Substitutions in a minibinder against a Fic/DOC family protein

The target is a Fic/DOC family protein from Bacteroidota.

Target sequence: MFVTTKDGCIEYVAATPFEVPSEMDKLYTDLEILLNTELTISETFFFASMIHLVFVKIHPWNDGNGRSGRLFEKWFLAQKLGNKAWFVQSEKYYYTQHETYYSNIRALGLEYQDLDYSKALSFLLMLPKSVT

Starting binder sequence: QPPGRFEPLIRARAVIRRIVEEVEGEAKDPDDLIRTAQELVDEYKDSDPDAAEVALIAAVLLILDAIKLSQ

All structures and binding outcomes described here come from computational prediction, and none has been measured.

D65E may make the binder less potent than the starting design, our first template, according to the prediction. Binder D65 sits in helix 3 and only grazes target S42, and the longer glutamate finds no stable partner. Binder L9 picks up a contact with target F47, so the contacts don't really explain the decline. D65 stays.

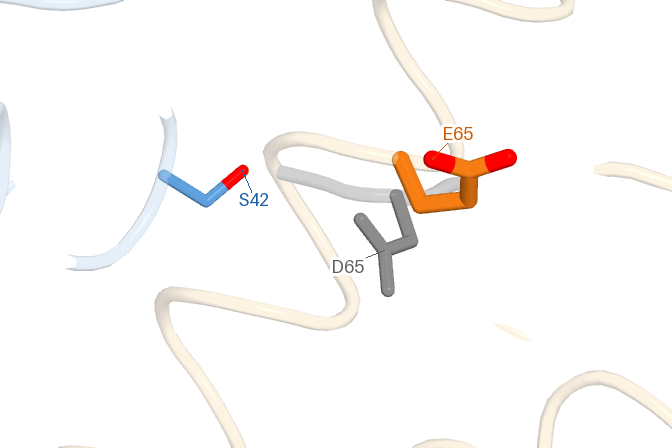
D65E beside target S42, with the old side chain in gray, the new one in orange and target residues in blue. In every panel, a dashed line is a polar contact in that particular model; the text counts only contacts that most of the models share.

When V60T is introduced into the template, predicted binding is essentially unchanged. In helix 3, the valine rests against target F46 and L124, while threonine keeps only F46. The two side chains have nearly the same branched shape, which probably lets the site tolerate a hydroxyl in place of a methyl. The template keeps valine.

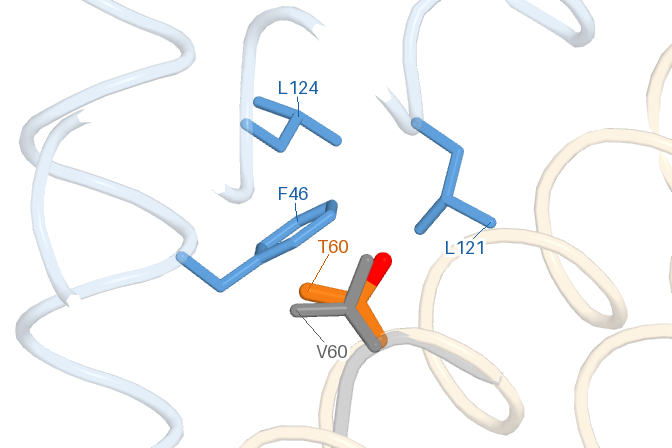
V60T with target F46, L121 and L124.

For P30E, predicted affinity is up sharply. This position in binder helix 2 has no lasting contact with the target as either proline or glutamate, but a salt bridge appears elsewhere, between binder R13 and target E43. Proline lacks a backbone amide hydrogen and restricts local geometry, so replacing it may let the helices settle differently. Any such effect is indirect. This variant becomes the template.

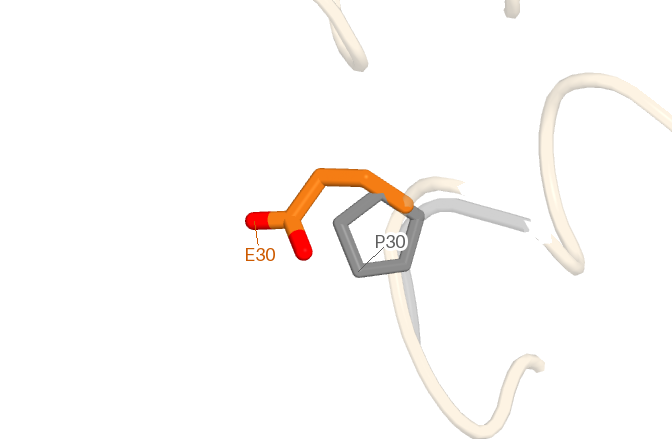
P30E, with no target residue near enough to be drawn.

In silico, F6S should lower affinity drastically. Binder F6, in helix 1, lies against target D30 and a hydrophobic patch that includes F47 and M50, and it also has a backbone hydrogen bond to D30. With serine, the binder can no longer be placed reliably on the target. A small polar group presumably cannot fill the space left by the ring, and F6 is retained.

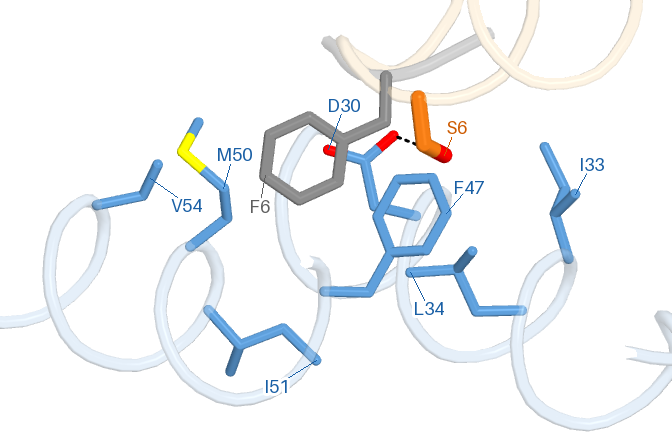
F6S among target D30, L34, F47, M50 and V54.

L9Y is predicted to leave the binder less potent than the template. The helix 1 leucine contacts target F46, and tyrosine reaches both F46 and F47. However, binder E7 loses its contact with target I33, and the salt bridge from binder R13 to target E43 disappears. The larger ring may nudge helix 1 out of position, costing more than it adds. Leucine stays.

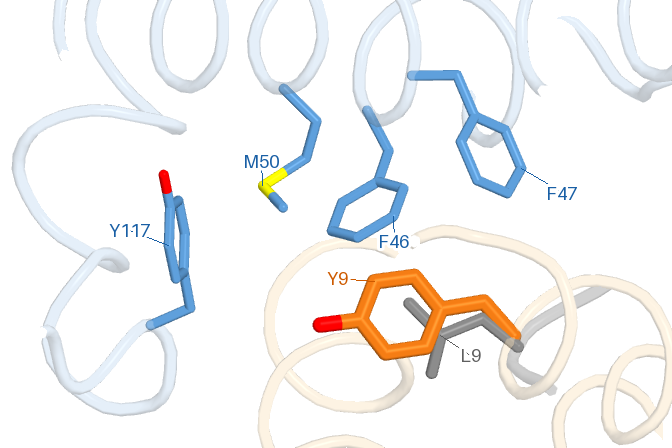
L9Y with target F46, F47, M50 and Y117.

When L61Y goes into the template, modelled binding is greatly weakened. Both residues sit against target S42 and E43 from helix 3. Elsewhere, binder L69 lets go of target F45 while binder L56 gains target S118. That could reflect a bulky ring tilting the helix, though these modest changes don't account for so large a loss. The variant is dropped.

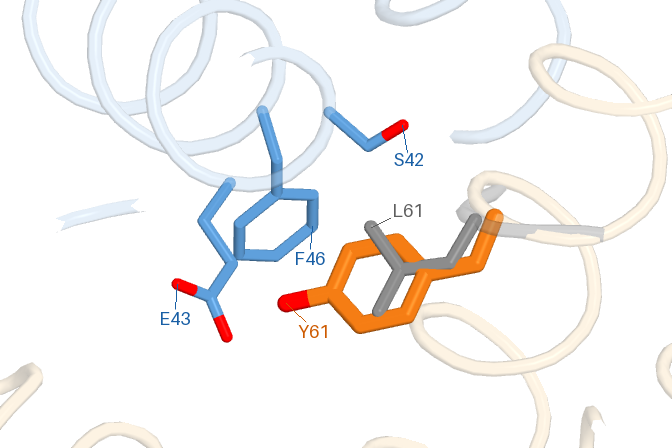
L61Y next to target S42, E43 and F46.

With E53L, computed affinity goes up. The helix 3 glutamate only brushes target Y117, whereas leucine packs against it, and a nonpolar side chain is plausibly a better match for that aromatic ring. Binder R5 also rearranges, leaving Y117 to form a salt bridge with target E23 and lie along target K26, despite their shared positive charge. Either change could contribute. E53L joins P30E in the template.

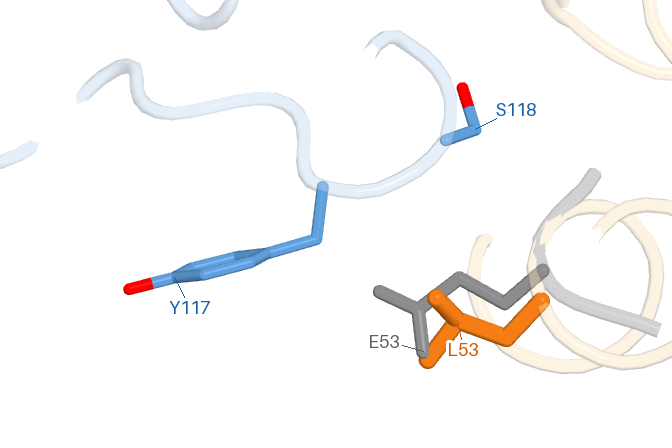
E53L beside target Y117 and S118.

By the calculation, L9P should reduce affinity severely. In this template binder L9 touches target F46 and F47, and proline holds on to neither. Binder L53 and L56 also lose target Y117 and A120, respectively, although binder I10 gains F47. Proline probably both removes useful hydrophobic surface and distorts helix 1, so L9 is kept.

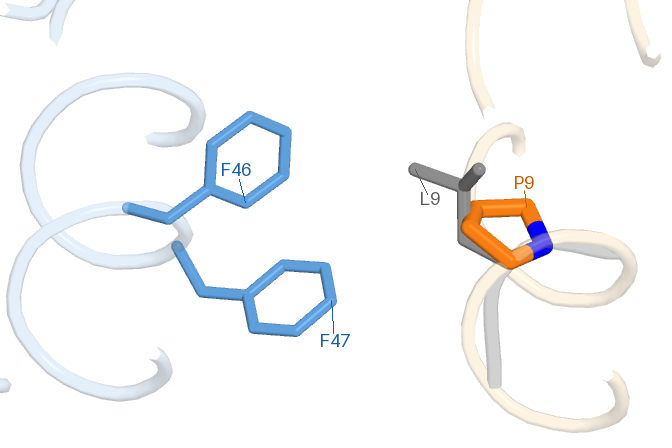
L9P with target F46 and F47.

F6A is expected to make the binder far less potent than the template. The phenylalanine here contacts target D30, F47 and M50, and with alanine no dependable binding arrangement emerges. Alanine is nonpolar and comfortable in a helix, yet it fares like serine. The likely problem in both variants is therefore the missing bulk of the ring. F6 stays again.

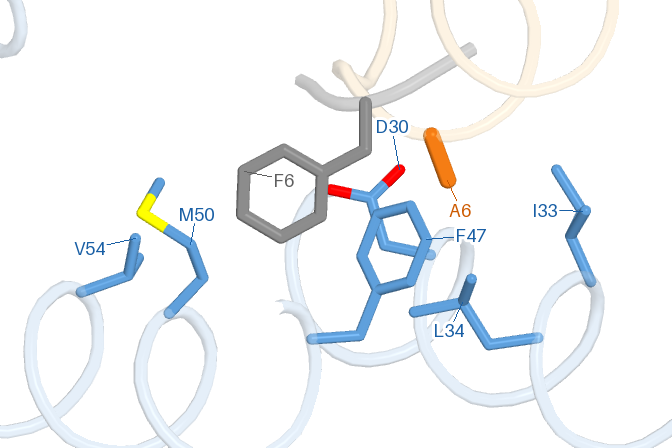
F6A among target D30, L34, F47, M50 and V54.

When V60R is introduced, predicted binding becomes much weaker. Valine's contacts with target F46 and L124 give way to a glancing touch on L121. Binder R5 and L53 come off target K26 and Y117, and binder R13 loses its salt bridge to target E43. Since threonine is tolerated here, arginine's length and charge seem to be what this hydrophobic site cannot accept. The template is unchanged.

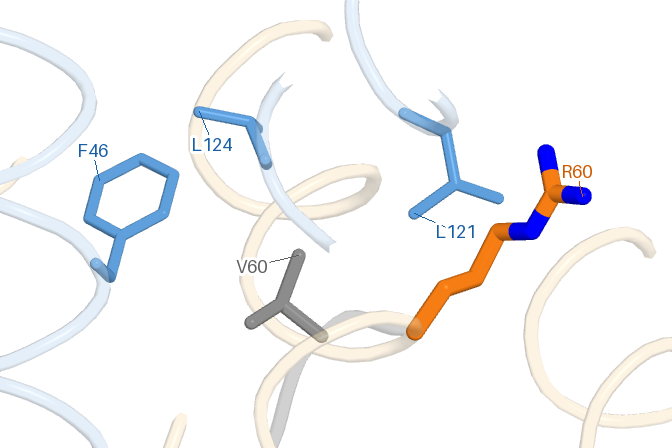
V60R with target F46, L121 and L124.

For G4Y, predicted affinity is down by a wide margin. Binder G4, in the loop before helix 1, skims target K26, T29 and D30, whereas tyrosine lies against target Y117. Binder R5 trades its salt bridge to target E23 and its backbone hydrogen bond to D30 for a salt bridge to D30. Binder F6 and L56 gain target I51 and S118, but the apparent rearrangement of the loop seems to outweigh that. Glycine stays.

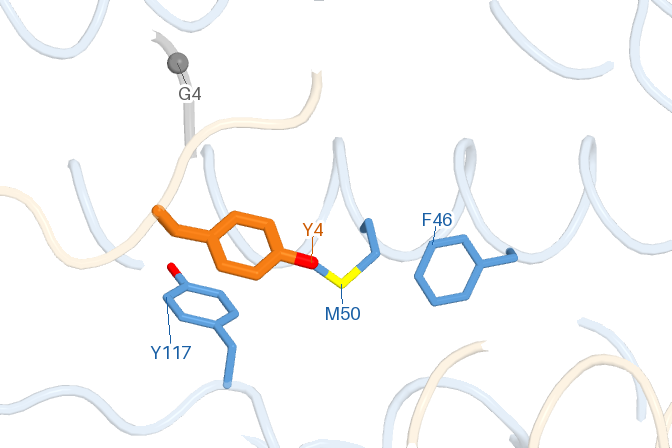
G4Y with target F46, M50 and Y117, the old binder overlaid on the new pose.

In silico, I57K and V60T together should raise affinity. In helix 3, binder I57 contacts target F46 and F47. Lysine keeps both and also reaches target E43, forming a salt bridge: its hydrocarbon stem can cover the rings while its charged tip meets the carboxylate. Binder T60 again keeps F46 and loses L124, and binder L56 gains target S118. V60T alone makes little difference in the starting design, which points toward the lysine, although the background has since changed. Both substitutions enter the template.

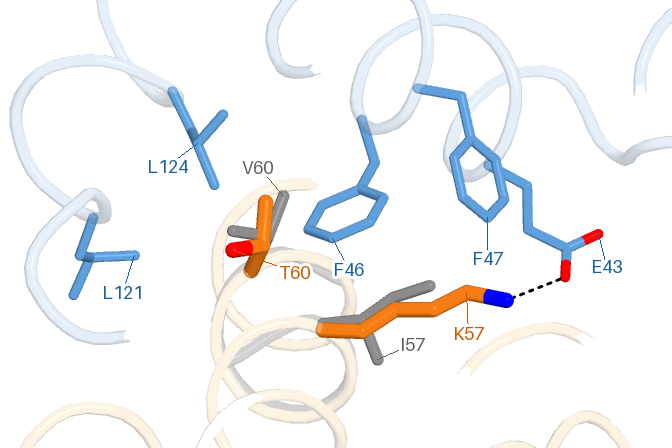
I57K and V60T with target E43, F46, F47, L121 and L124.

E7R is predicted to leave the binder about as potent as the template. Glutamate and arginine at this helix 1 position both make only marginal contact with target D30. Reversing a charge near an aspartate might look useful, but the arginine forms no salt bridge, which probably explains the flat result. E7 is retained.

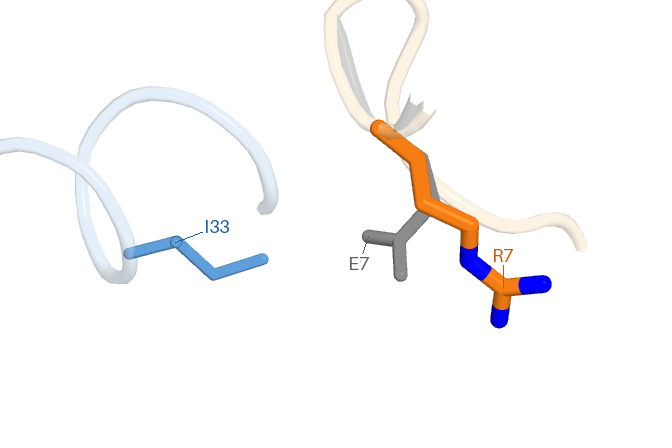
E7R near target I33.

When G4E and L61T are introduced together, computed binding is greatly weakened and the binder shifts on the target. In the loop, glutamate grazes only target D30, where glycine also skims K26 and T29. In helix 3, threonine just reaches target S42, giving up leucine's packing against S42 and E43. Binder Q1 loses its hydrogen bond to target T29, and binder R5 loses its bonds to target E23 and D30. Repulsion from D30 and the shorter side chain at 61 are both plausible causes, but this variant cannot separate them. Neither substitution is kept.

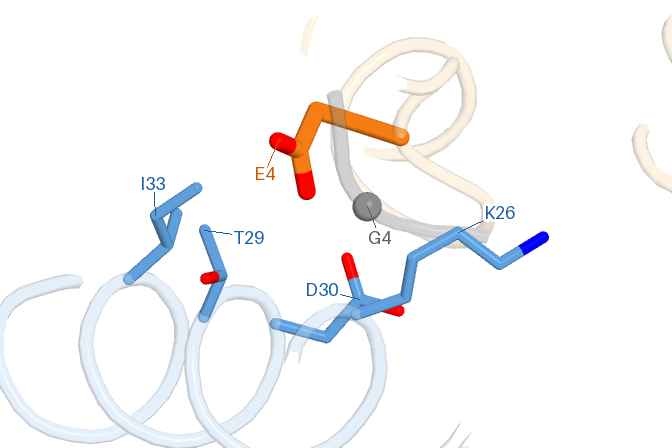
G4E with target K26, T29, D30 and I33.

With I63L, modelled affinity goes down. Both isomers contact target L121 and L125 from helix 3, so the contacts offer no explanation. Moving the branch point may simply make the fit against those leucines less snug. Isoleucine stays.

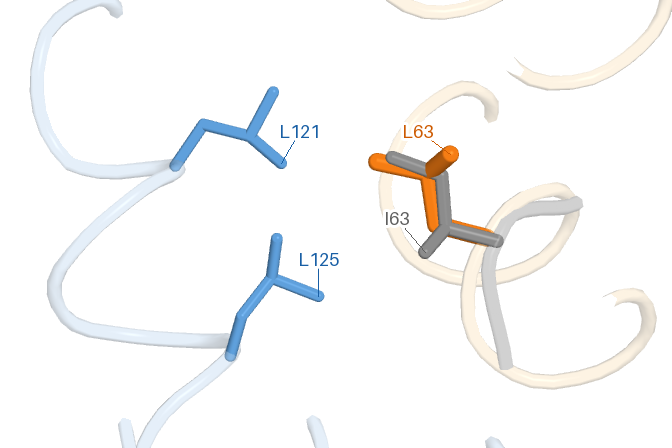
I63L beside target L121 and L125.

By the calculation, K57I should lower affinity. The restored isoleucine still touches target F46 and F47 but loses the packing and salt bridge with E43. Binder F6 and L9 lose target L34 and F47, while binder E7, I10 and R13 gain target I33, F47 and L39, respectively. Because T60 remains, this reversal isolates the lysine's benefit, which plausibly comes from its salt bridge. K57 is kept.

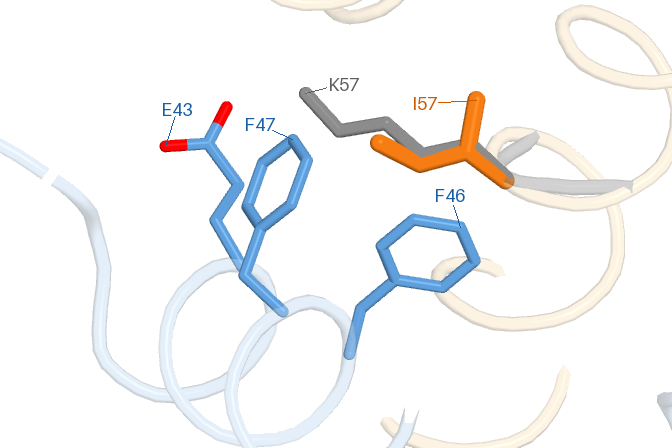
K57I with target E43, F46 and F47.

The best design overall carries P30E, E53L, I57K and V60T. It is predicted to bind far better than the starting design, and its interface is modelled with confidence.

Final binder sequence: QPPGRFEPLIRARAVIRRIVEEVEGEAKDEDDLIRTAQELVDEYKDSDPDAALVALKAATLLILDAIKLSQ

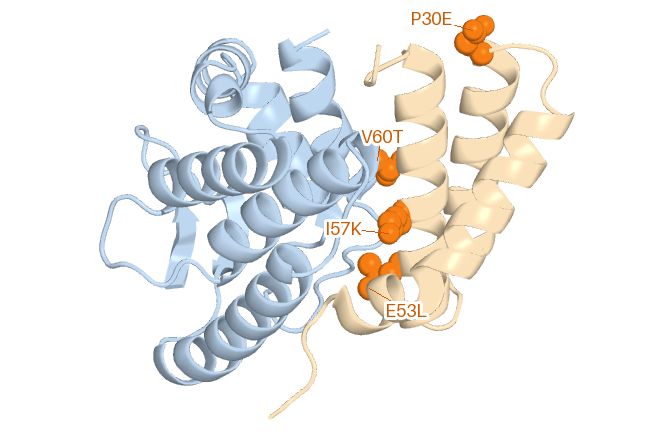
The final complex, with the target in pale blue, the binder in pale orange and side chains that differ from the start as orange spheres.

Against this target, the predictions favor a closely fitted hydrophobic face with positive side chains that reach nearby carboxylates. On binder helix 1, that means a large ring at F6 for the patch formed by target L34, F47, M50 and V54, and leucine at 9 against target F46 and F47. On helix 3, they favor leucine at 53 for target Y117, a small branched valine or threonine at 60, leucine at 61 and isoleucine at 63. Binder I10, L56 and L64 complete the nonpolar face, though no variant tests them.

For charge, the clearest preference is lysine at binder position 57, which covers target F46 and F47 while pairing with E43. Binder R13 also pairs with E43, and binder R5 with target E23. Away from the interface, glutamate is strongly favored over proline at binder position 30, while position 7 accepts either charge.

The predictions argue against shrinking binder F6, placing proline or tyrosine at 9, arginine at 60 or tyrosine at 61, and lengthening D65 to glutamate. They also favor leaving glycine at 4, where the loop runs close to the target. As the tyrosines at 4 and 9 suggest, a new contact is worth little if making it disturbs the neighboring ones.